# Side-chain changes in a nanobody directed at a putative Enterobacterales lipoprotein

The surface that the binder covers consists of short β-strands bearing exposed hydrophobic side chains, bordered by polar and charged loops. It belongs to a putative lipoprotein from Enterobacterales, and the binder is a nanobody (VHH). All structures and binding outcomes here are computed predictions, not experimental measurements.

Target sequence: MKTRFLLMPALFGVALLAGCTSDYVMATKDGQMILTDGKPEIDKTTGLIRYTDERGNERQINGNDVSQIIER

Starting nanobody: QLQLVESGGGLVQAGGSMRLSCAASGTEDAYFMGWHRQAPGKQRELVARIAYDLTYYDDSVKGRFTISRDNTKNTVYLQMNSLKVEDTAVYYCAASSRSVLRPYDDYEYWGQGTQVTVSS

The predicted pose of the binder on its target:
Amino acid sequence: MKTRFLLMPALFGVALLAGCTSDYVMATKDGQMILTDGKPEIDKTTGLIRYTDERGNERQINGNDVSQIIER
Amino acid sequence: QLQLVESGGGLVQAGGSMRLSCAASGTEDAYFMGWHRQAPGKQRELVARIAYDLTYYDDSVKGRFTISRDNTKNTVYLQMNSLKVEDTAVYYCAASSRSVLRPYDDYEYWGQGTQVTVSS
């Protein structure tokens, strides 16, 4: 039983270390300005960008449609 | 709450230049700003957008118009060069604290508009 609780604190510790996020803004070639929650992830193999929108939804966009990304 | 006050519109000859200003005041920070225009008998259309250092221009104004922001005055500018008669419109400043998406340009705050008239 005590060993299970030790594993639980380790999981929470990892979450806390990953819990510092910053917002980014992506501009698309057609004029969208997208605020993200956390850093967009670029898959270099597929060219897709995954991001969390400001409502908390996971989304994808074709990286070829994105002209710029900046950290807020 | 945010109020937008536009200025700088007027009459200008074709080939001339004009600078529009949009001063933002209030208790809210809105970093997504832009300019739209509406010509007589047409729908309002996007001209330019700015968010932080990111800019966007409609193809009809690229190379002629420049959007910029003075963060110390909380003011957005539209420098319009090489003006054409077809640039004649009411120009509206807009601002949002949220994402602004192309087919849905739903900015939270809008200015009253300033008339730009380009004569030949």
């Amino acid at each position: 039983m005590k060993t299970r609780f030790l594993l639980m604190p380790a999981l929470f510790g990892v979450a806390l270390l990953a819990g510092c996020t910053s917002d980014y803004v992506m501009a698309t070639k057609d004029g969208q300005m997208i605020l993200t929650d956390g850093k967009p992830e670029i898959d270099k193999t597929t060219g897709l960008i995954r991001y969390t929108d400001e409502r908390g939804n996971e989304r994808q966009i074709n990286g070829n449609d994105v002209s710029q990304i900046i950290e807020r | 709450q945010l109020q937008l006050v536009e200025s700088g519109g007027g009459l200008v000859q074709a080939g001339g230049s004009m600078r529009l200003s949009c001063a933002a005041s209030g208790t809210e920070d809105a970093y997504f700003m832009g300019w739209h225009r509406q010509a007589p008998g047409k729908q309002r259309e996007l001209v330019a957008r700015i968010a932080y250092d990111l800019t966007y221009y409609d193809d009809s104004v690229k190379g002629r118009f420049t959007i910029s922001r003075d963060n110390t005055k909380n003011t957005v500018y539209l420098q319009m060069n090489s003006l054409k008669v077809e640039d004649t419109a009411v120009y509206y400043c807009a601002a949002s604290s949220r994402s602004v998406l192309r087919p849905y340009d739903d900015y939270e705050y809008w200015g009253q508009g300033t008339q730009v008239t380009v004569s030949s």

Numbering is sequential along each chain, not by an antibody scheme. In the starting model, CDR1 residue F32 lies against target V25, M33 and L35. CDR2 covers a stretch from target D30 and G31 across to I70 and R72, while CDR3 runs beside the target strand M33–L35 and reaches target E54.

Changes always refer to the binder. Each mutant is built from and compared with the reference, the best design up to that point.

## 1. D53F/R98H

In the D53F/R98H mutant, the predicted interaction with the target is greatly weakened. Beforehand, D53 in CDR2 only grazes target I70, as R98 in CDR3 does target E54. The mutant cannot be placed reliably, and such marginal contacts do not explain the loss. The starting design remains the reference.

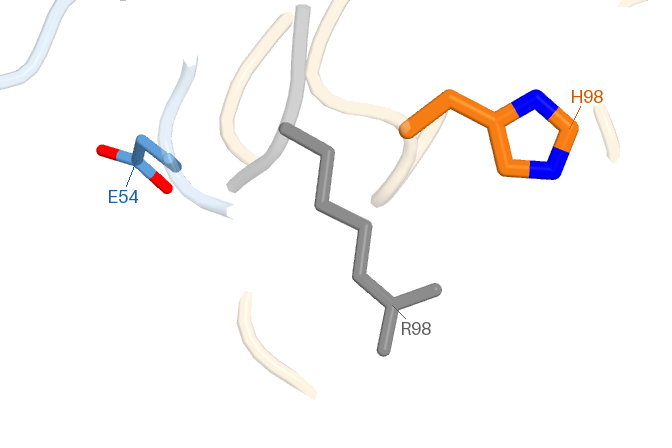
R98H beside target E54, with the old side chain in gray, the new one in orange and the target in blue. The close-ups each come from a single predicted structure, whose polar contacts are dashed; a bond that most other predictions lack is treated as absent in the text.

## 2. R49S/A51I/Y56N/V100L

Following R49S/A51I/Y56N/V100L, modelled binding is sharply reduced. In the reference, binder R49, A51 and V100 surround target M33, R49 hydrogen-bonds to the backbone of target G31, and Y56 covers target D30 and G31. No dependable pose emerges for the mutant, which is discarded. Shorter side chains may release the loop while bulkier ones crowd the methionine, but these effects cannot be separated.

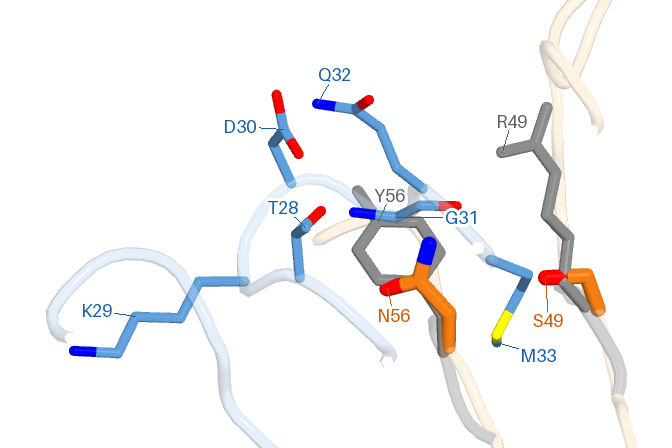
Y56N and R49S near target T28–M33, with the mutant laid onto the earlier design's pose.

## 3. E108D

Given E108D, predicted binding drops. Neither acid at this CDR3 position touches the target consistently. Elsewhere, binder S99 loses its hydrogen bonds to target E54 and instead pairs backbone to backbone with target L35, against which binder Y31 also settles. Any effect is presumably indirect, and the reference stands.

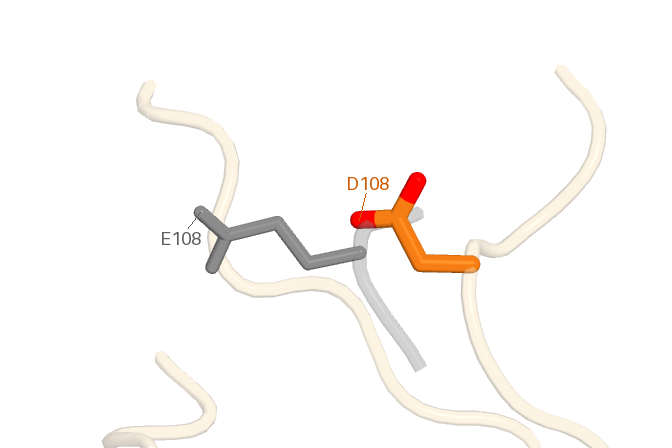
E108D, with no target residue near enough to be drawn.

## 4. L54A/S99D

In the L54A/S99D mutant, the computed interaction is strengthened. L54 in CDR2 spans target V25, A27, M33, Q68 and I70, whereas alanine meets only V25. Binder Y52 and D53 now reach target L35 and I70, respectively, suggesting that the smaller residue lets CDR2 settle differently.

In CDR3, D99 trades the serine's hydrogen bonds for backbone pairing with target L35 and packing against target L35 and E54. Binder Y31 also gains contact with target L35, while V100 loses its backbone bond to target M33. Both changes are carried forward, with the credit shared.

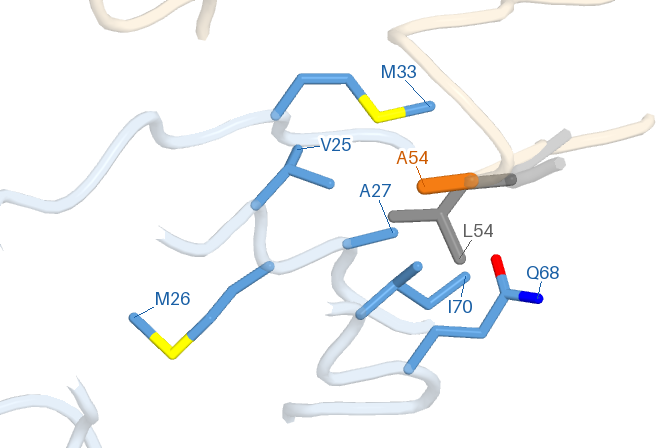
L54A among target V25, M26, A27, M33, Q68 and I70.

## 5. Y31N

Following Y31N, predicted binding is enhanced. Both side chains at this CDR1 position rest on target L35, so the contact does not require an aromatic ring. Binder A51 gains packing against target M33, perhaps through a small shift in seating. This mutant becomes the reference.

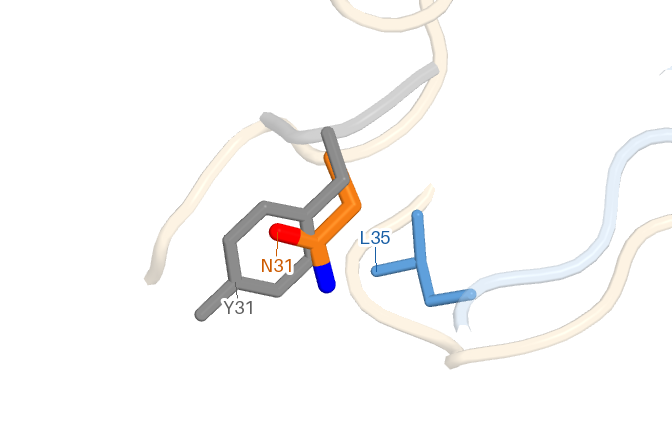
Y31N next to target L35.

## 6. D53A

With D53A, modelled binding stays level. Alanine lies against target I70 as the aspartate does, suggesting that the carboxylate adds little beside this hydrophobic residue. The reference is unchanged.

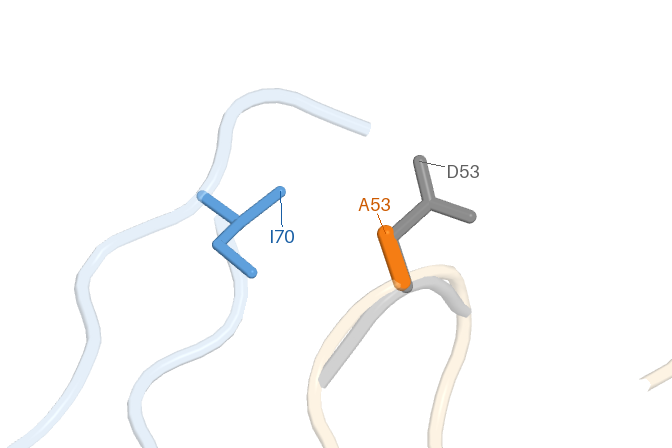
D53A next to target I70.

## 7. R102T

In the R102T mutant, the predicted interaction is preserved. The long CDR3 arginine leans on target Q32, which threonine scarcely reaches. That contact appears dispensable, but the change brings no gain and is not kept.

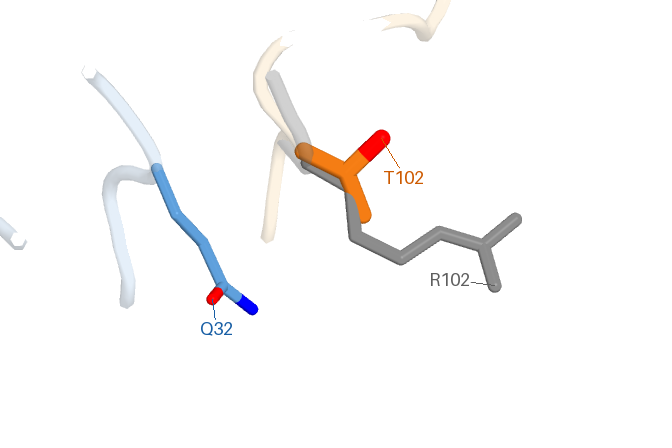
R102T beside target Q32.

## 8. D99N

Following D99N, computed binding is greatly reduced. The amide forms hydrogen bonds with target E54 and the L35 backbone, but the backbone-to-backbone pairing of position 99 with L35 disappears. Target M33 also switches its backbone partner from binder L101 to V100.

Aspartate is thus preferred despite lying near the target's acidic D53 and E54. It may hold CDR3 in a better register along the strand, or benefit from the positive charge of target R55. D99 is retained.

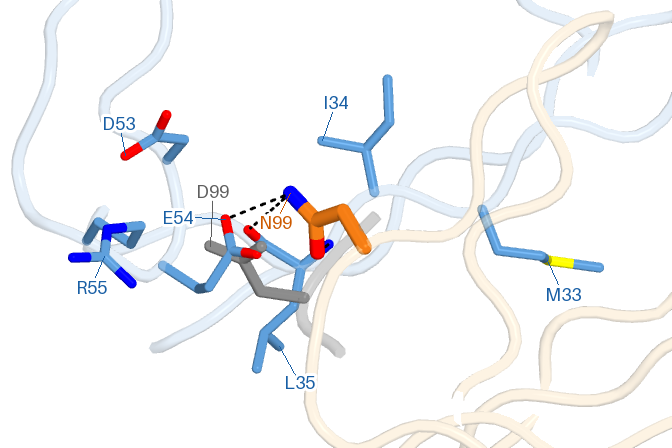
D99N with target M33–L35 and D53–R55.

## 9. I50V/A54L/V100T/L101V

Given I50V/A54L/V100T/L101V, expected binding drops. The restored L54 spreads over target V25–A27, M33, Q68 and I70, yet its CDR2 neighbours A51, Y52 and D53 lose their packing on target M33, V25 and I70, respectively. T100 adds a hydrogen bond to the target M33 backbone, V101 packs against that methionine, and position 50 stays peripheral. Leucine may prop its neighbours away from the surface, although it is not tested alone. The mutant is set aside.

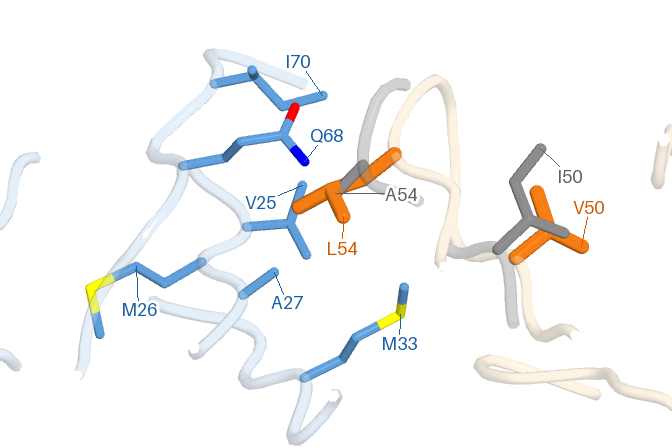
A54L and I50V with target V25–A27, M33, Q68 and I70.

## 10. D53A/S97L/L101I/E108D

In the D53A/S97L/L101I/E108D mutant, the modelled interaction is strengthened. I101 keeps the backbone bond to target M33 and adds packing against it, while binder A51 loses that contact. A53 still meets target I70, and positions 97 and 108 make no persistent contact.

The β-branched isoleucine plausibly suits a strand-like segment, but its contribution is not isolated. All four changes enter the reference, including E108D, which is unfavorable on its own in the starting design.

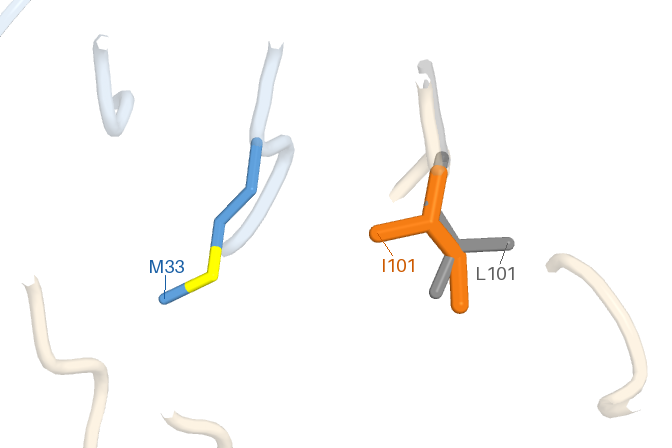
L101I beside target M33.

## 11. N31W/I50W

Following N31W/I50W, predicted binding is severely reduced. N31 rests on target L35 and I50 only brushes target M33 in the reference, and the mutant has no reliable placement. The large indole rings may crowd the interface or disturb the nanobody's own packing. Neither is kept.

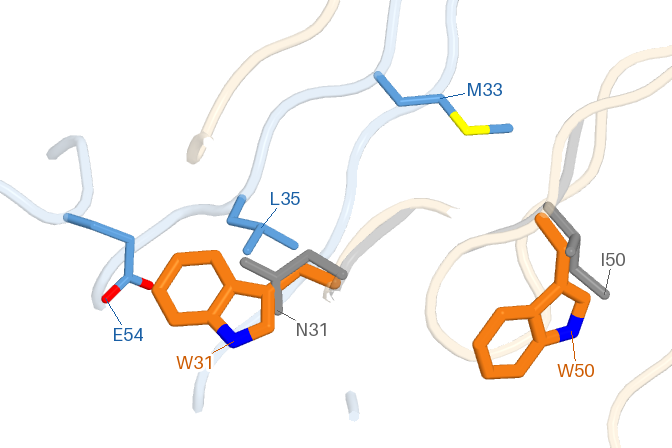
N31W and I50W with target M33, L35 and E54.

## 12. T55S

With T55S, computed binding stays level. This CDR2 residue hydrogen-bonds to target Q68 through its backbone in both designs, which probably explains why removing a methyl group matters little. The reference keeps threonine.

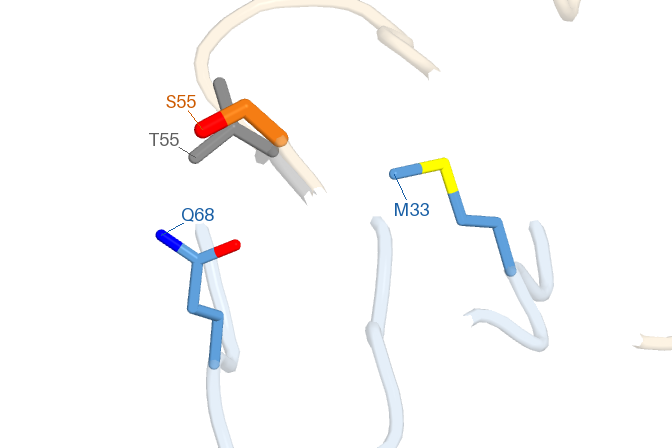
T55S near target M33 and Q68.

## 13. N31Y/A54L/D99S/I101L

In the N31Y/A54L/D99S/I101L mutant, the predicted interaction is much weakened. Each change restores a starting residue. Backbone pairing with target M33 and L35 survives, but S99 lacks the salt bridge that D99 makes with target R55 in the reference, and L101 gives up packing on target M33. Y31 still touches target L35, and the wider reach of L54 evidently does not compensate. The lost contacts may both contribute, and the reference stands.

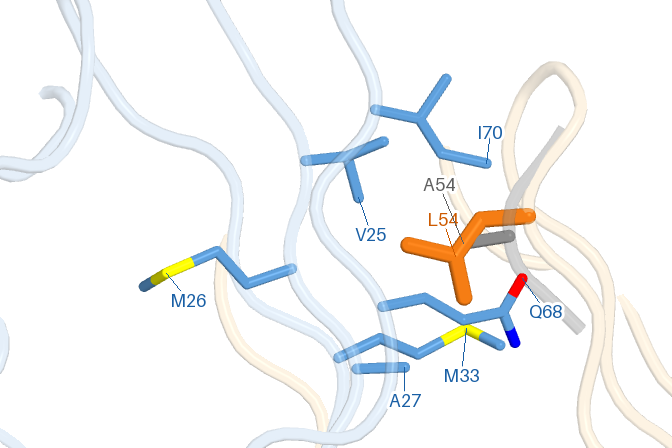
A54L among target V25–A27, M33, Q68 and I70.

## 14. F32V/R49I/Y52E/D99Q

Following F32V/R49I/Y52E/D99Q, modelled binding is strongly reduced. The changes remove the aromatic rings covering target M33, L35 and R72, the arginine bonded to target G31 and the charge paired with target R55. No trustworthy pose remains, so the loss cannot be assigned to one position. The mutant is dropped.

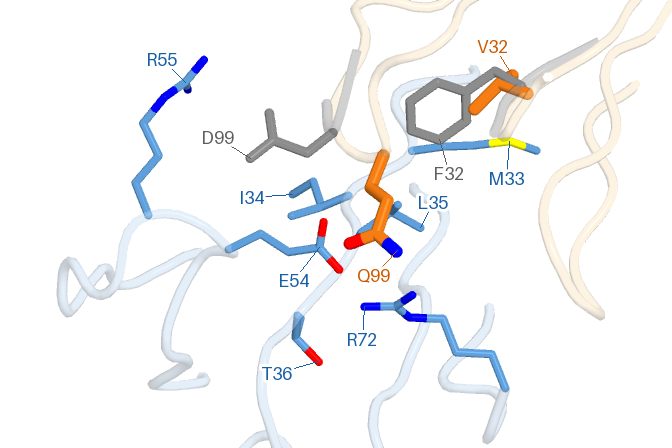
D99Q and F32V near target M33–T36, E54, R55 and R72, with the mutant laid onto the earlier design's pose.

## 15. F32P/I101L

Given F32P/I101L, expected binding drops steeply. Proline keeps the phenylalanine's contact with target M33 but not with L35, which binder N31 also leaves. L101 retains its backbone bond without packing on target M33, though binder A51 regains contact there. Uncovering target L35 is a plausible cause, as is distortion of CDR1 by proline. Neither change is adopted.

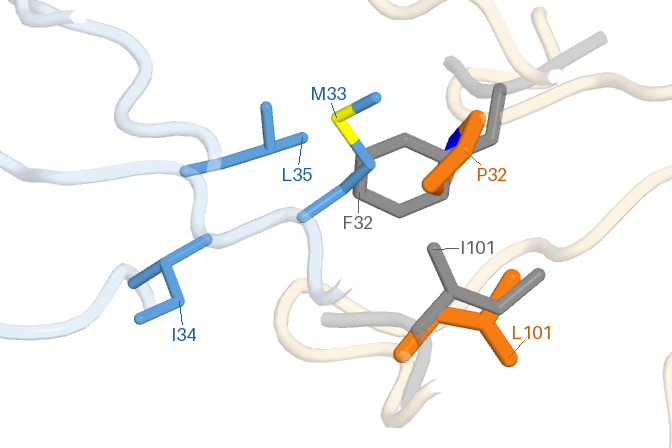
I101L and F32P along target M33, I34 and L35.

## 16. F32T/Y56S/D99S/V100I

In the F32T/Y56S/D99S/V100I mutant, the computed interaction is greatly weakened. In the reference, F32 covers target M33 and L35, Y56 lies over target K29–G31, D99 pairs with target R55 and V100 touches target I34. Small hydroxyl side chains probably cannot replace the rings and the charge, but the mutant's pose is too uncertain to confirm this. The reference is retained.

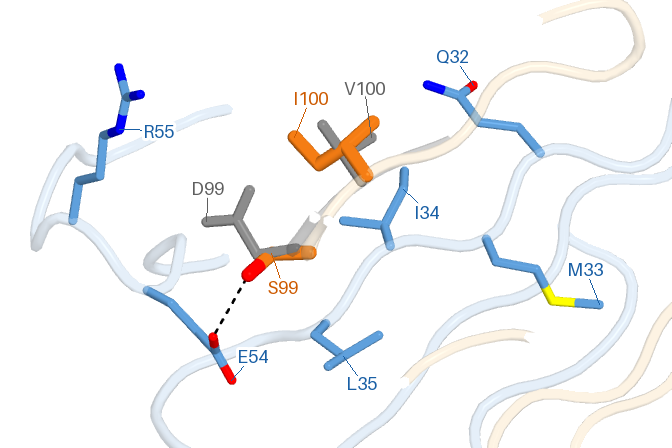
D99S and V100I with target Q32–L35, E54 and R55.

## The resulting design and the target's preferences

The best design overall is mutant 10, which carries Y31N/D53A/L54A/S97L/S99D/L101I/E108D relative to the start. It is predicted to bind far better than the starting nanobody, and its interface is modelled with confidence.

Final nanobody: QLQLVESGGGLVQAGGSMRLSCAASGTEDANFMGWHRQAPGKQRELVARIAYAATYYDDSVKGRFTISRDNTKNTVYLQMNSLKVEDTAVYYCAASLRDVIRPYDDYDYWGQGTQVTVSS

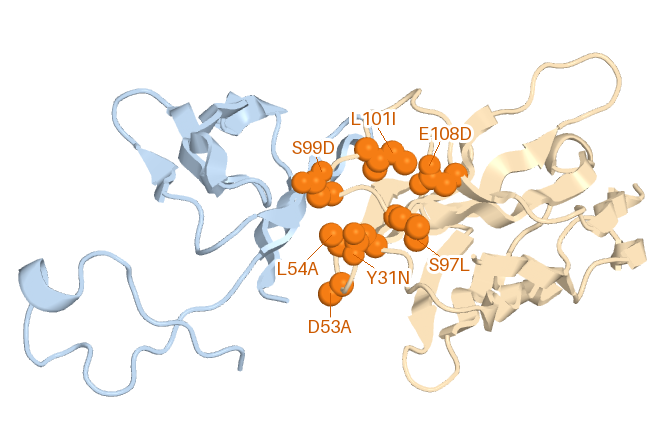
The whole final complex, with the target in pale blue, the binder in pale orange and side chains that differ from the start as orange spheres.

The predictions favor a binder whose CDR3 pairs with the target strand M33–L35 through the backbone at positions 99 and 101. Aspartate at 99, within reach of target R55, has the clearest support, since even asparagine fares far worse. Beside it, the favored design places β-branched hydrophobic residues, V100 on target I34 and I101 on target M33.

Around this strand, the predictions favor keeping aromatic F32 and Y52 over target L35, with R49 and Y56 holding the target loop around G31, although these positions are only changed in combination. Asparagine is preferred to tyrosine at 31, and designs with alanine at 54 outperform those with leucine despite its broader contact. Binder positions 53, 55 and 102 tolerate smaller side chains.

The models argue against neutralizing position 99, stripping the aromatic cover at 32, 52 and 56, or adding bulk at 31, 50 and 54.